Mutating a nanobody against a tRNA adenosine deaminase

The target was tRNA(adenine(34)) deaminase from ecological metagenomes, possibly just one domain of it: MKSKRLDDCYLYTTFEPCPMCTSAVIWAKMKGIVFGANMNDETEQCPQRIKIRCFNIIKKGTPKLELYSNFMRKECKELLKLCR

The starting nanobody, numbered sequentially along the chain like the target, was: EVQLVESGGGLVQAGGSLRLSCAASGSISDSYSMRWYRQAPGKQRELVASILYTGRIDYVDSVKGRFTISRDNAENTLYLQMNSLKPEDTAVYYCWDYIIYYYDREYWGQGTQVTVSS

Co-folded model of the target and the binder:
């Protein structure tokens, strides 16, 4: 099986990744995370179940990731209304 | 709600040194990126130096080797050591902080004047 490199890849997500997803990015040695809506944008329809900001995890991780918050935040917040 | 207060500016002769400080009202452990900007009279504000939470530091070419950015998490303070100052370094220097906390947003200080006389 040919190994694919993820060290040039970013996770793009509408909602800030939970601790599980953030940890997976670190273990995959990806370059970084881009997210739109942050944990405080949660709704009753789309809640954050573990209230740990992803930045608090990547600060303690190796390798150190790039992080870009607020990417198209207005649009991403609207999508949170569609969760169940 | 985060306040940044710069200090350490003043008048200095060319070749001299100044150390700027930027005191944050909150913990800078939540800062993704902190920067110094400067704005000379009649010019647009420009980036001078940046430091990421990773420890990566970048400088504009005109200050490389003369300026040193650093941060002290225990003091919640960002520093700019400015050596070998030139008249073209004359500007208002601004502290900038991108904080991943409640709002995930940038904050600006009010600025401190640096004047370098020939």
């Amino acid at each position: 099986m040919k190994s694919k490199r993820l060290d040039d890849c970013y996770l793009y997500t509408t909602f800030e990744p939970c601790p599980m997803c953030t940890s997976a990015v670190i273990w995959a040695k990806m370059k970084g995370i881009v997210f739109g809506a942050n944990m405080n944008d949660e709704t009753e329809q789309c809640p954050q179940r573990i209230k740990i900001r992803c930045f608090n995890i990547i600060k303690k991780g190796t390798p150190k990731l790039e992080l870009y918050s607020n990417f198209m935040r207005k649009e991403c917040k609207e999508l949170l209304k569609l969760c169940r | 709600e985060v306040q940044l207060v710069e200090s350490g500016g003043g008048l200095v002769q060319a070749g001299g040194s100044l150390r700027l400080s930027c005191a944050a009202s909150g913990s800078i452990s939540d800062s993704y990126s902190m920067r110094w900007y400067r704005q000379a009279p009649g010019k647009q504000r420009e980036l001078v130096a940046s430091i990421l939470y990773t420890g990566r530091i970048d400088y504009v070419d005109s200050v490389k080797g003369r300026f040193t950015i650093s941060r002290d998490n225990a003091e919640n303070t960002l520093y700019l050591q400015m050596n070998s100052l030139k008249p073209e370094d004359t500007a208002v220097y601004y502290c900038w902080d991108y904080i991943i906390y409640y709002y995930d947003r940038e904050y600006w200080g009010q600025g401190t004047q640096v004047t370098v006389s020939s």

All structures and effects on binding described here were computed, and none has been tested experimentally.

The first candidate changed Tyr102 to Thr in CDR3 and was predicted to bind more weakly than the starting design, which remained the incumbent. The tyrosine had rested against the target's Asn40 and hydrogen-bonded to it through the backbone, whereas the variant could not be placed reliably. Threonine has the same backbone groups, so the larger side chain may have helped position the loop.

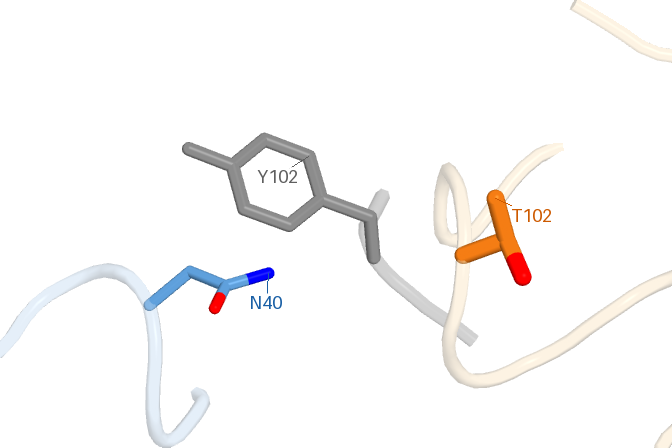
Tyr102 to Thr beside the target's Asn40, with the old side chain gray, the new one orange and the target's residues blue. Here and below, any dashes link polar atoms that lie close in one sampled model; only those that persist from model to model count as bonds in the text.

If Tyr53 to Leu and Thr54 to Ile in CDR2 were combined with Ile100 to Ser and Tyr103 to Asn in CDR3, binding would probably be severely compromised. Tyr53 had lain against the target's Phe55, Ile58, Lys59 and Lys64, and Ile100 against its Phe55 and Leu67. No convincing complex emerged, perhaps because both replacements offered this largely hydrophobic patch less surface.

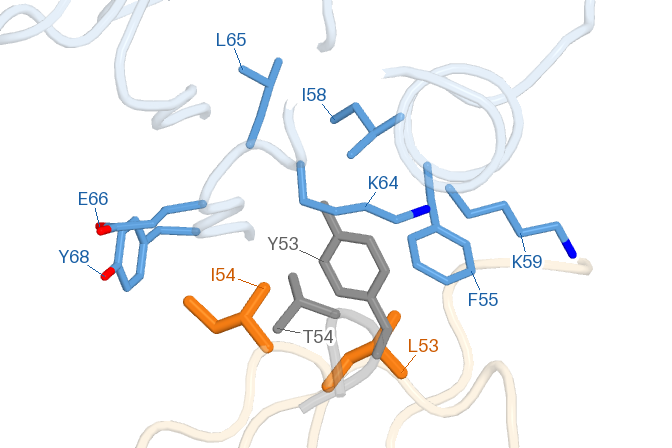
Tyr53 to Leu and Thr54 to Ile, with target residues including Phe55, Ile58, Lys59 and Lys64.

The predicted verdict on Thr54 to Phe was improved binding, and this candidate became the incumbent. Both residues contacted the target's Lys64, but a phenyl ring can cover more of a lysine's hydrocarbon stem. The binder's Arg56 also gained a salt bridge to the target's Glu66, so some benefit may have been indirect.

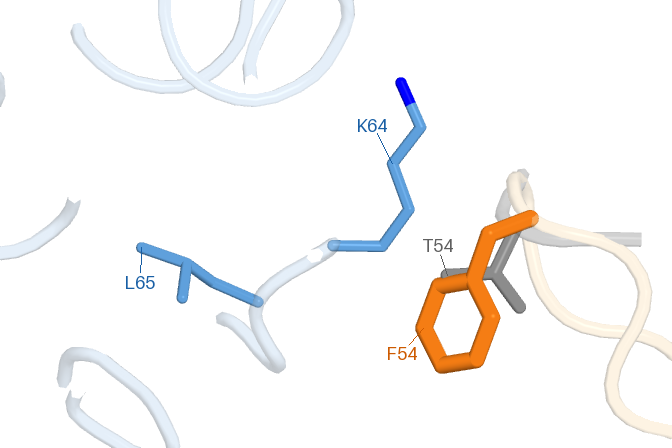
Thr54 to Phe beside the target's Lys64 and Leu65.

In the Tyr101 to Val variant, the modeled interaction with the target was weakened, and the mutation was dropped. This CDR3 position kept its backbone hydrogen bond to the target's Arg53, so the contacts did not explain the loss.

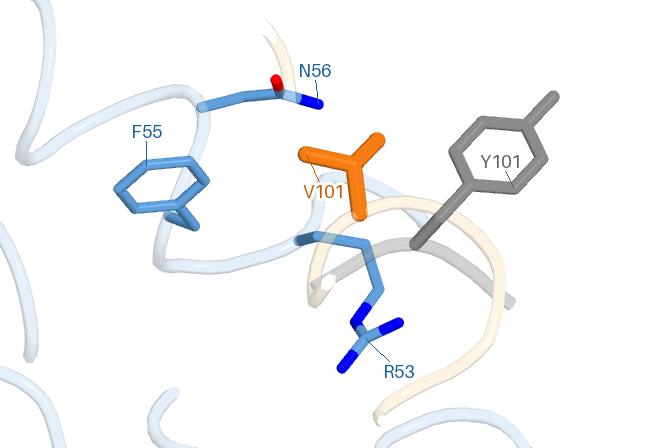
Tyr101 to Val near the target's Arg53, Phe55 and Asn56.

Ser29 to Val, Ser31 to Trp and Tyr32 to Val in CDR1, together with Ile100 to Glu, gave a variant predicted to bind far more weakly than the incumbent. Tyr32 had contacted the target's Phe55, Glu66 and Leu67 and hydrogen-bonded to the Leu67 backbone. Shrinking it while putting a charge beside Phe55 and Leu67 may explain why the model found no dependable arrangement.

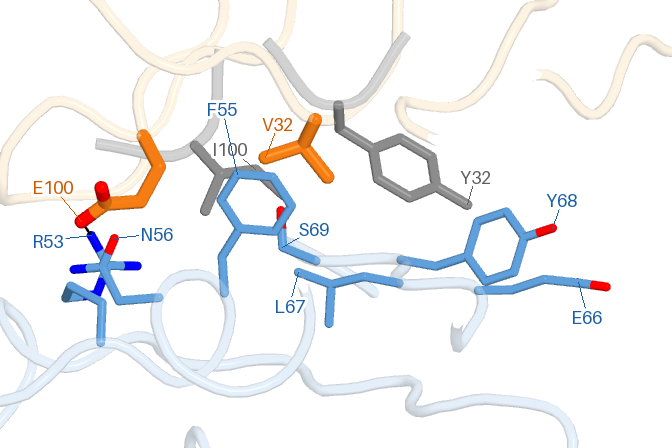
Tyr32 to Val and Ile100 to Glu, with target residues including Arg53, Phe55 and Leu67.

Were Asp30 to Glu, Tyr53 to Gly, Tyr98 to His and Tyr102 to Arg made together, binding would probably suffer greatly. Asp30 had formed a salt bridge with the target's Lys59, and Tyr98 in CDR3 had hydrogen-bonded to its Ser69 and Asn70. Glutamate kept the charge, but glycine removed the whole Tyr53 side chain, one plausible reason the complex became uncertain.

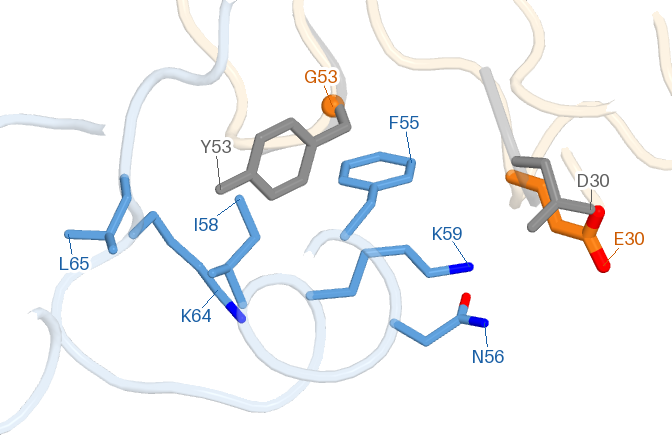
Tyr53 to Gly and Asp30 to Glu, laid onto the earlier design's pose, near the target's Phe55, Ile58 and Lys59.

For Ser31 to Arg, Tyr53 to Ile, Tyr98 to Trp and Tyr102 to Arg, the computed verdict was sharply reduced binding. Ser31 had only grazed the target's Phe55, but the three tyrosines had all made hydrogen bonds, and the arginines added positive charge facing a surface already bearing arginine and lysines. Without a trustworthy placement, these effects could not be separated.

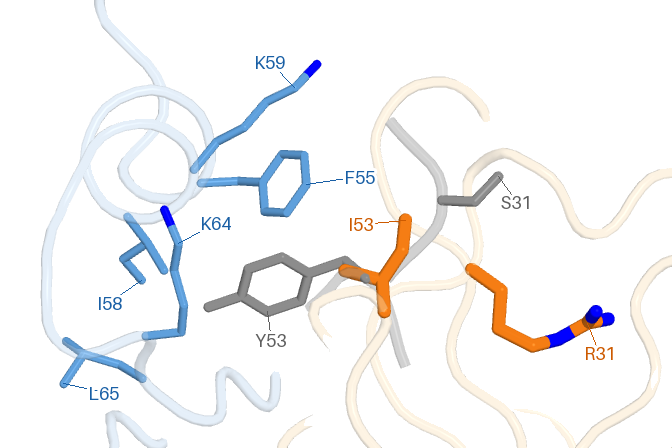
Tyr53 to Ile and Ser31 to Arg, with target residues including Phe55, Ile58 and Lys59.

With Phe54 to Trp, Ile100 to Asp, Tyr102 to Asn and Asp104 to Pro, the predicted interaction was greatly weakened. The binder shifted, taking residue 54 from the target's Lys64 to its Glu66, Leu67 and Tyr68. Asp100 took over Asp104's salt bridge to the target's Arg53, but the hydrogen bonds from positions 102 and 104 vanished, as did contacts from the binder's Ser29 and Tyr53 to the target's Lys59. The new contacts apparently could not compensate.

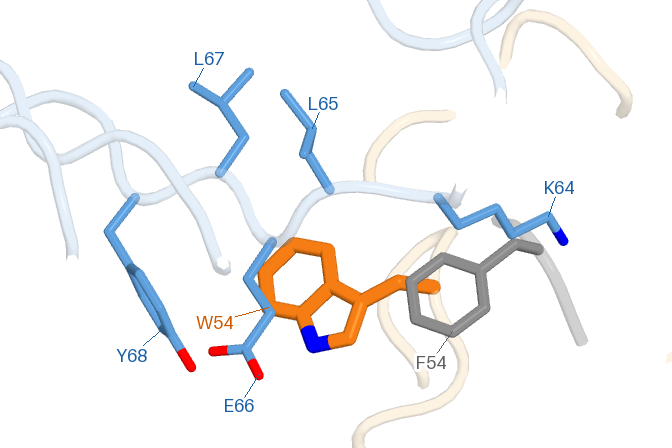
Phe54 to Trp beside the target's Lys64 through Tyr68.

The Ile57 to Thr variant and the incumbent were predicted to bind about equally, so the incumbent stayed. Neither side chain at this CDR2 position touched the target consistently, which presumably left room for a change in polarity.

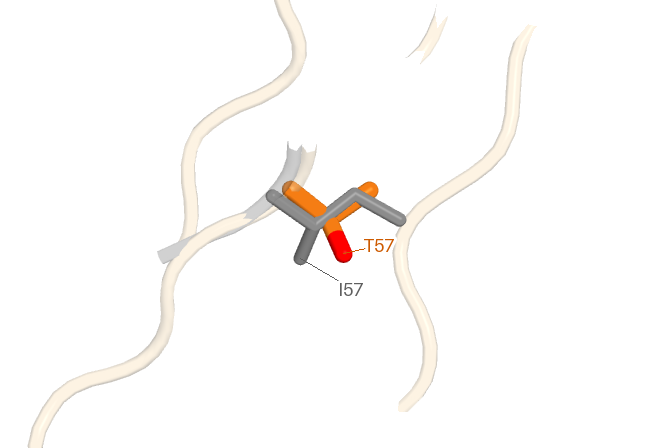
Ile57 to Thr, with no target residue close enough to be drawn.

If the binder took Asp30 to Thr, Tyr53 to His, Arg56 to Tyr and Tyr98 to Phe, its binding would probably be badly impaired. These removed the charges that had paired with the target's Lys59 and Glu66, deleted the Tyr98 hydroxyl and made the ring at 53 smaller. Any of them could have contributed to the uncertain docking.

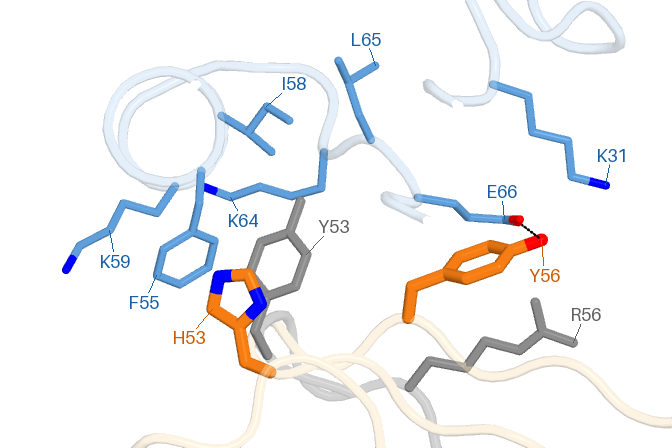
Tyr53 to His and Arg56 to Tyr, with target residues including Phe55, Lys59 and Glu66.

The modeled verdict on Tyr32 to Arg, Tyr53 to Trp, Tyr102 to Phe and Asp104 to Asn was much reduced binding, with no reliable complex. Positions 53 and 102 stayed aromatic, but arginine brought charge to a site beside the target's Phe55 and Leu67, and asparagine could not form a salt bridge with its Arg53.

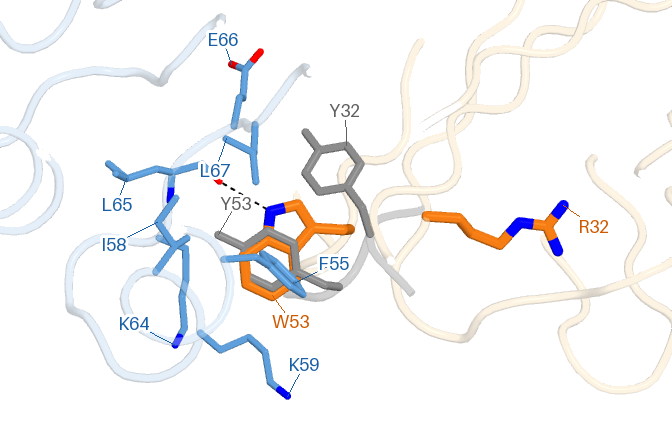
Tyr53 to Trp and Tyr32 to Arg, with target residues including Phe55, Lys59 and Leu67.

In the candidate carrying Ser31 to Gly, Tyr32 to Leu, Tyr98 to Trp and Ile100 to Asn, the computed interaction was severely weakened and the binder's position was unclear. Both residues that had covered the target's Phe55 and Leu67 were replaced. Leucine was at least hydrophobic, while asparagine seemed a poorer match, though no mutation was isolated.

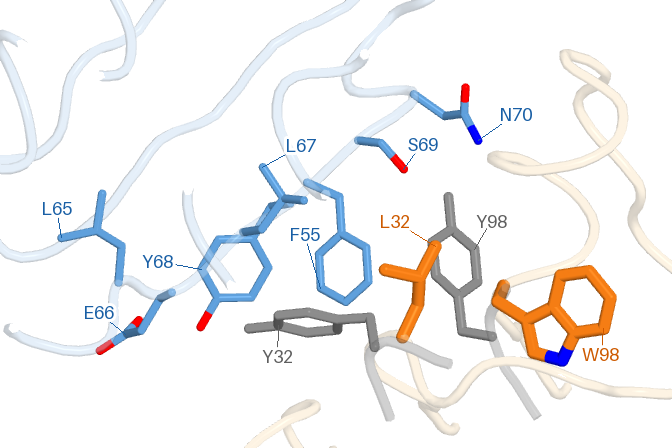
Tyr32 to Leu and Tyr98 to Trp, with target residues including Phe55, Leu67, Ser69 and Asn70.

Asp104 to Leu alone gave far weaker predicted binding than the incumbent. This CDR3 aspartate had paired with the target's Arg53 and hydrogen-bonded to its Ser69 and, through the backbone, Asn70. Leucine is similar in shape but has no carboxylate, and the lack of a credible complex suggested that this polar site needed one.

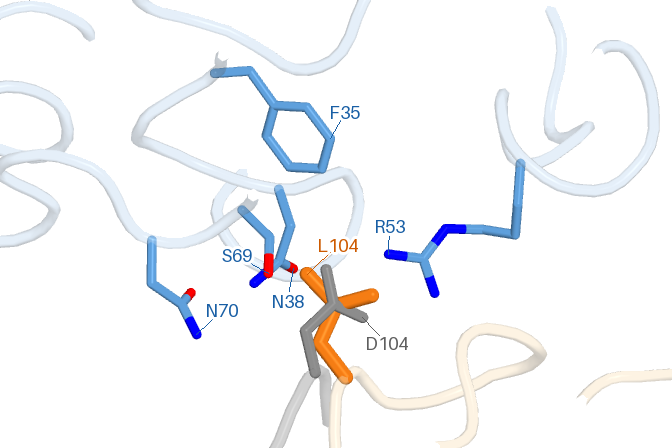
Asp104 to Leu, with target residues including Arg53, Ser69 and Asn70.

If Tyr53 to Asn were the only mutation, binding would probably be heavily compromised. Asparagine can hydrogen-bond, but seemed too short and polar to cover the target's Phe55, Ile58 and Lys59 while reaching its Leu65 backbone, as tyrosine had. The model could not settle on a complex, consistent with the earlier candidates that replaced this residue.

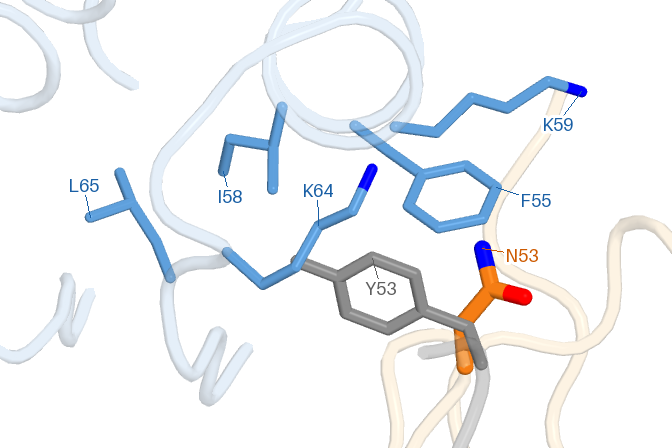
Tyr53 to Asn, with target residues including Phe55, Ile58, Lys59 and Leu65.

The predicted verdict on Tyr32 to Leu, Leu52 to Tyr, Ile99 to Val and Tyr101 to Val was improved binding, and all four passed into the new incumbent. Leu32 gave up tyrosine's hydrogen bond but still covered the target's Phe55 and Leu67. In CDR2, Tyr52 reached the target's Tyr68, where leucine had made no lasting contact, while Tyr53 regained the target's Lys64 and Phe54 added its Glu66 and Leu67. Val99 stayed clear of the target, and position 101's backbone hydrogen bond moved from the target's Arg53 to Asn56.

Broader packing may have outweighed the loss of the binder's Ser29 and Arg56 interactions with the target's Lys59 and Glu66, and of Tyr98's bond to its Ser69. No single mutation could be credited, and Val101 had been unfavorable alone.

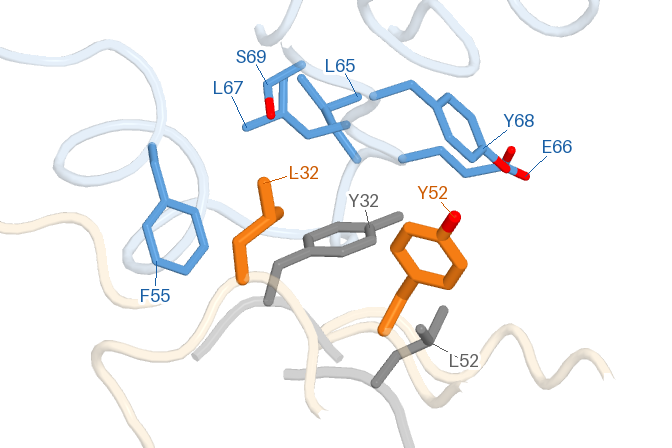
Tyr32 to Leu and Leu52 to Tyr, with target residues including Phe55, Leu67 and Tyr68.

With Ser29 to Asp, Asp30 to Asn and Ser33 to Leu in CDR1, plus Ile57 to Thr, the modeled interaction was strengthened, and this candidate replaced the incumbent. Asn30 held the target's Lys59 by a hydrogen bond instead of a salt bridge. Asp29, like the serine, only brushed the target's Phe55 and Lys59, and positions 33 and 57 remained out of steady contact. The contacts did not account for the gain.

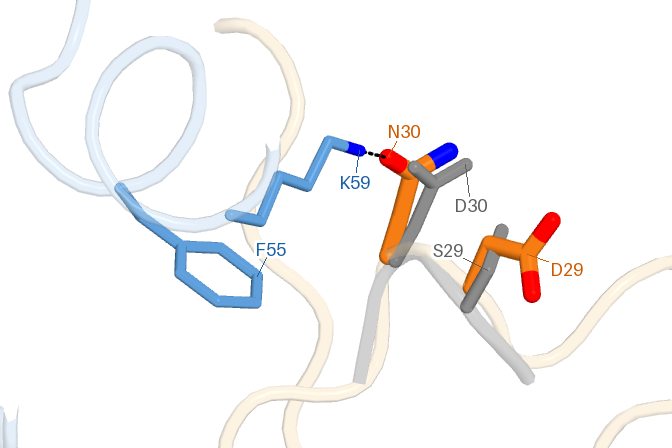
Asp30 to Asn and Ser29 to Asp beside the target's Phe55 and Lys59.

That candidate was the best overall, predicted to bind far better than the start, with moderate confidence in its interface: EVQLVESGGGLVQAGGSLRLSCAASGSIDNSLLMRWYRQAPGKQRELVASIYYFGRTDYVDSVKGRFTISRDNAENTLYLQMNSLKPEDTAVYYCWDYVIVYYDREYWGQGTQVTVSS

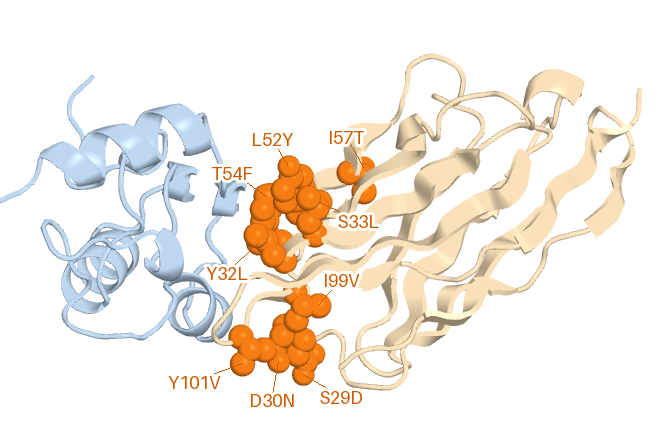
The final complex, with the target pale blue, the binder pale orange and side chains that differ from the start as orange spheres.

For this target, the predictions favored hydrophobic cover over the helical Phe55 and Ile58 and the strand residues Leu67 and Tyr68. On the binder, that meant Tyr53, which also hydrogen-bonded to the target's Leu65 backbone, flanked by aromatic Tyr52 and Phe54, with Leu32 and Ile100 against the target's Phe55. Around this core they favored an acidic residue at 104 for the target's Arg53, a bulky Tyr102 by its Met39 and Asn40, and hydrogen-bonding side chains at 30, 56 and 98 for its Lys59, Tyr68 and Asn70, respectively.

The clearest things to avoid were a small polar residue at 53 and a hydrophobic one at 104, followed by threonine at 102. Polar or charged residues at 100 and replacements of Tyr98 also looked unfavorable, although they were only tried alongside other mutations.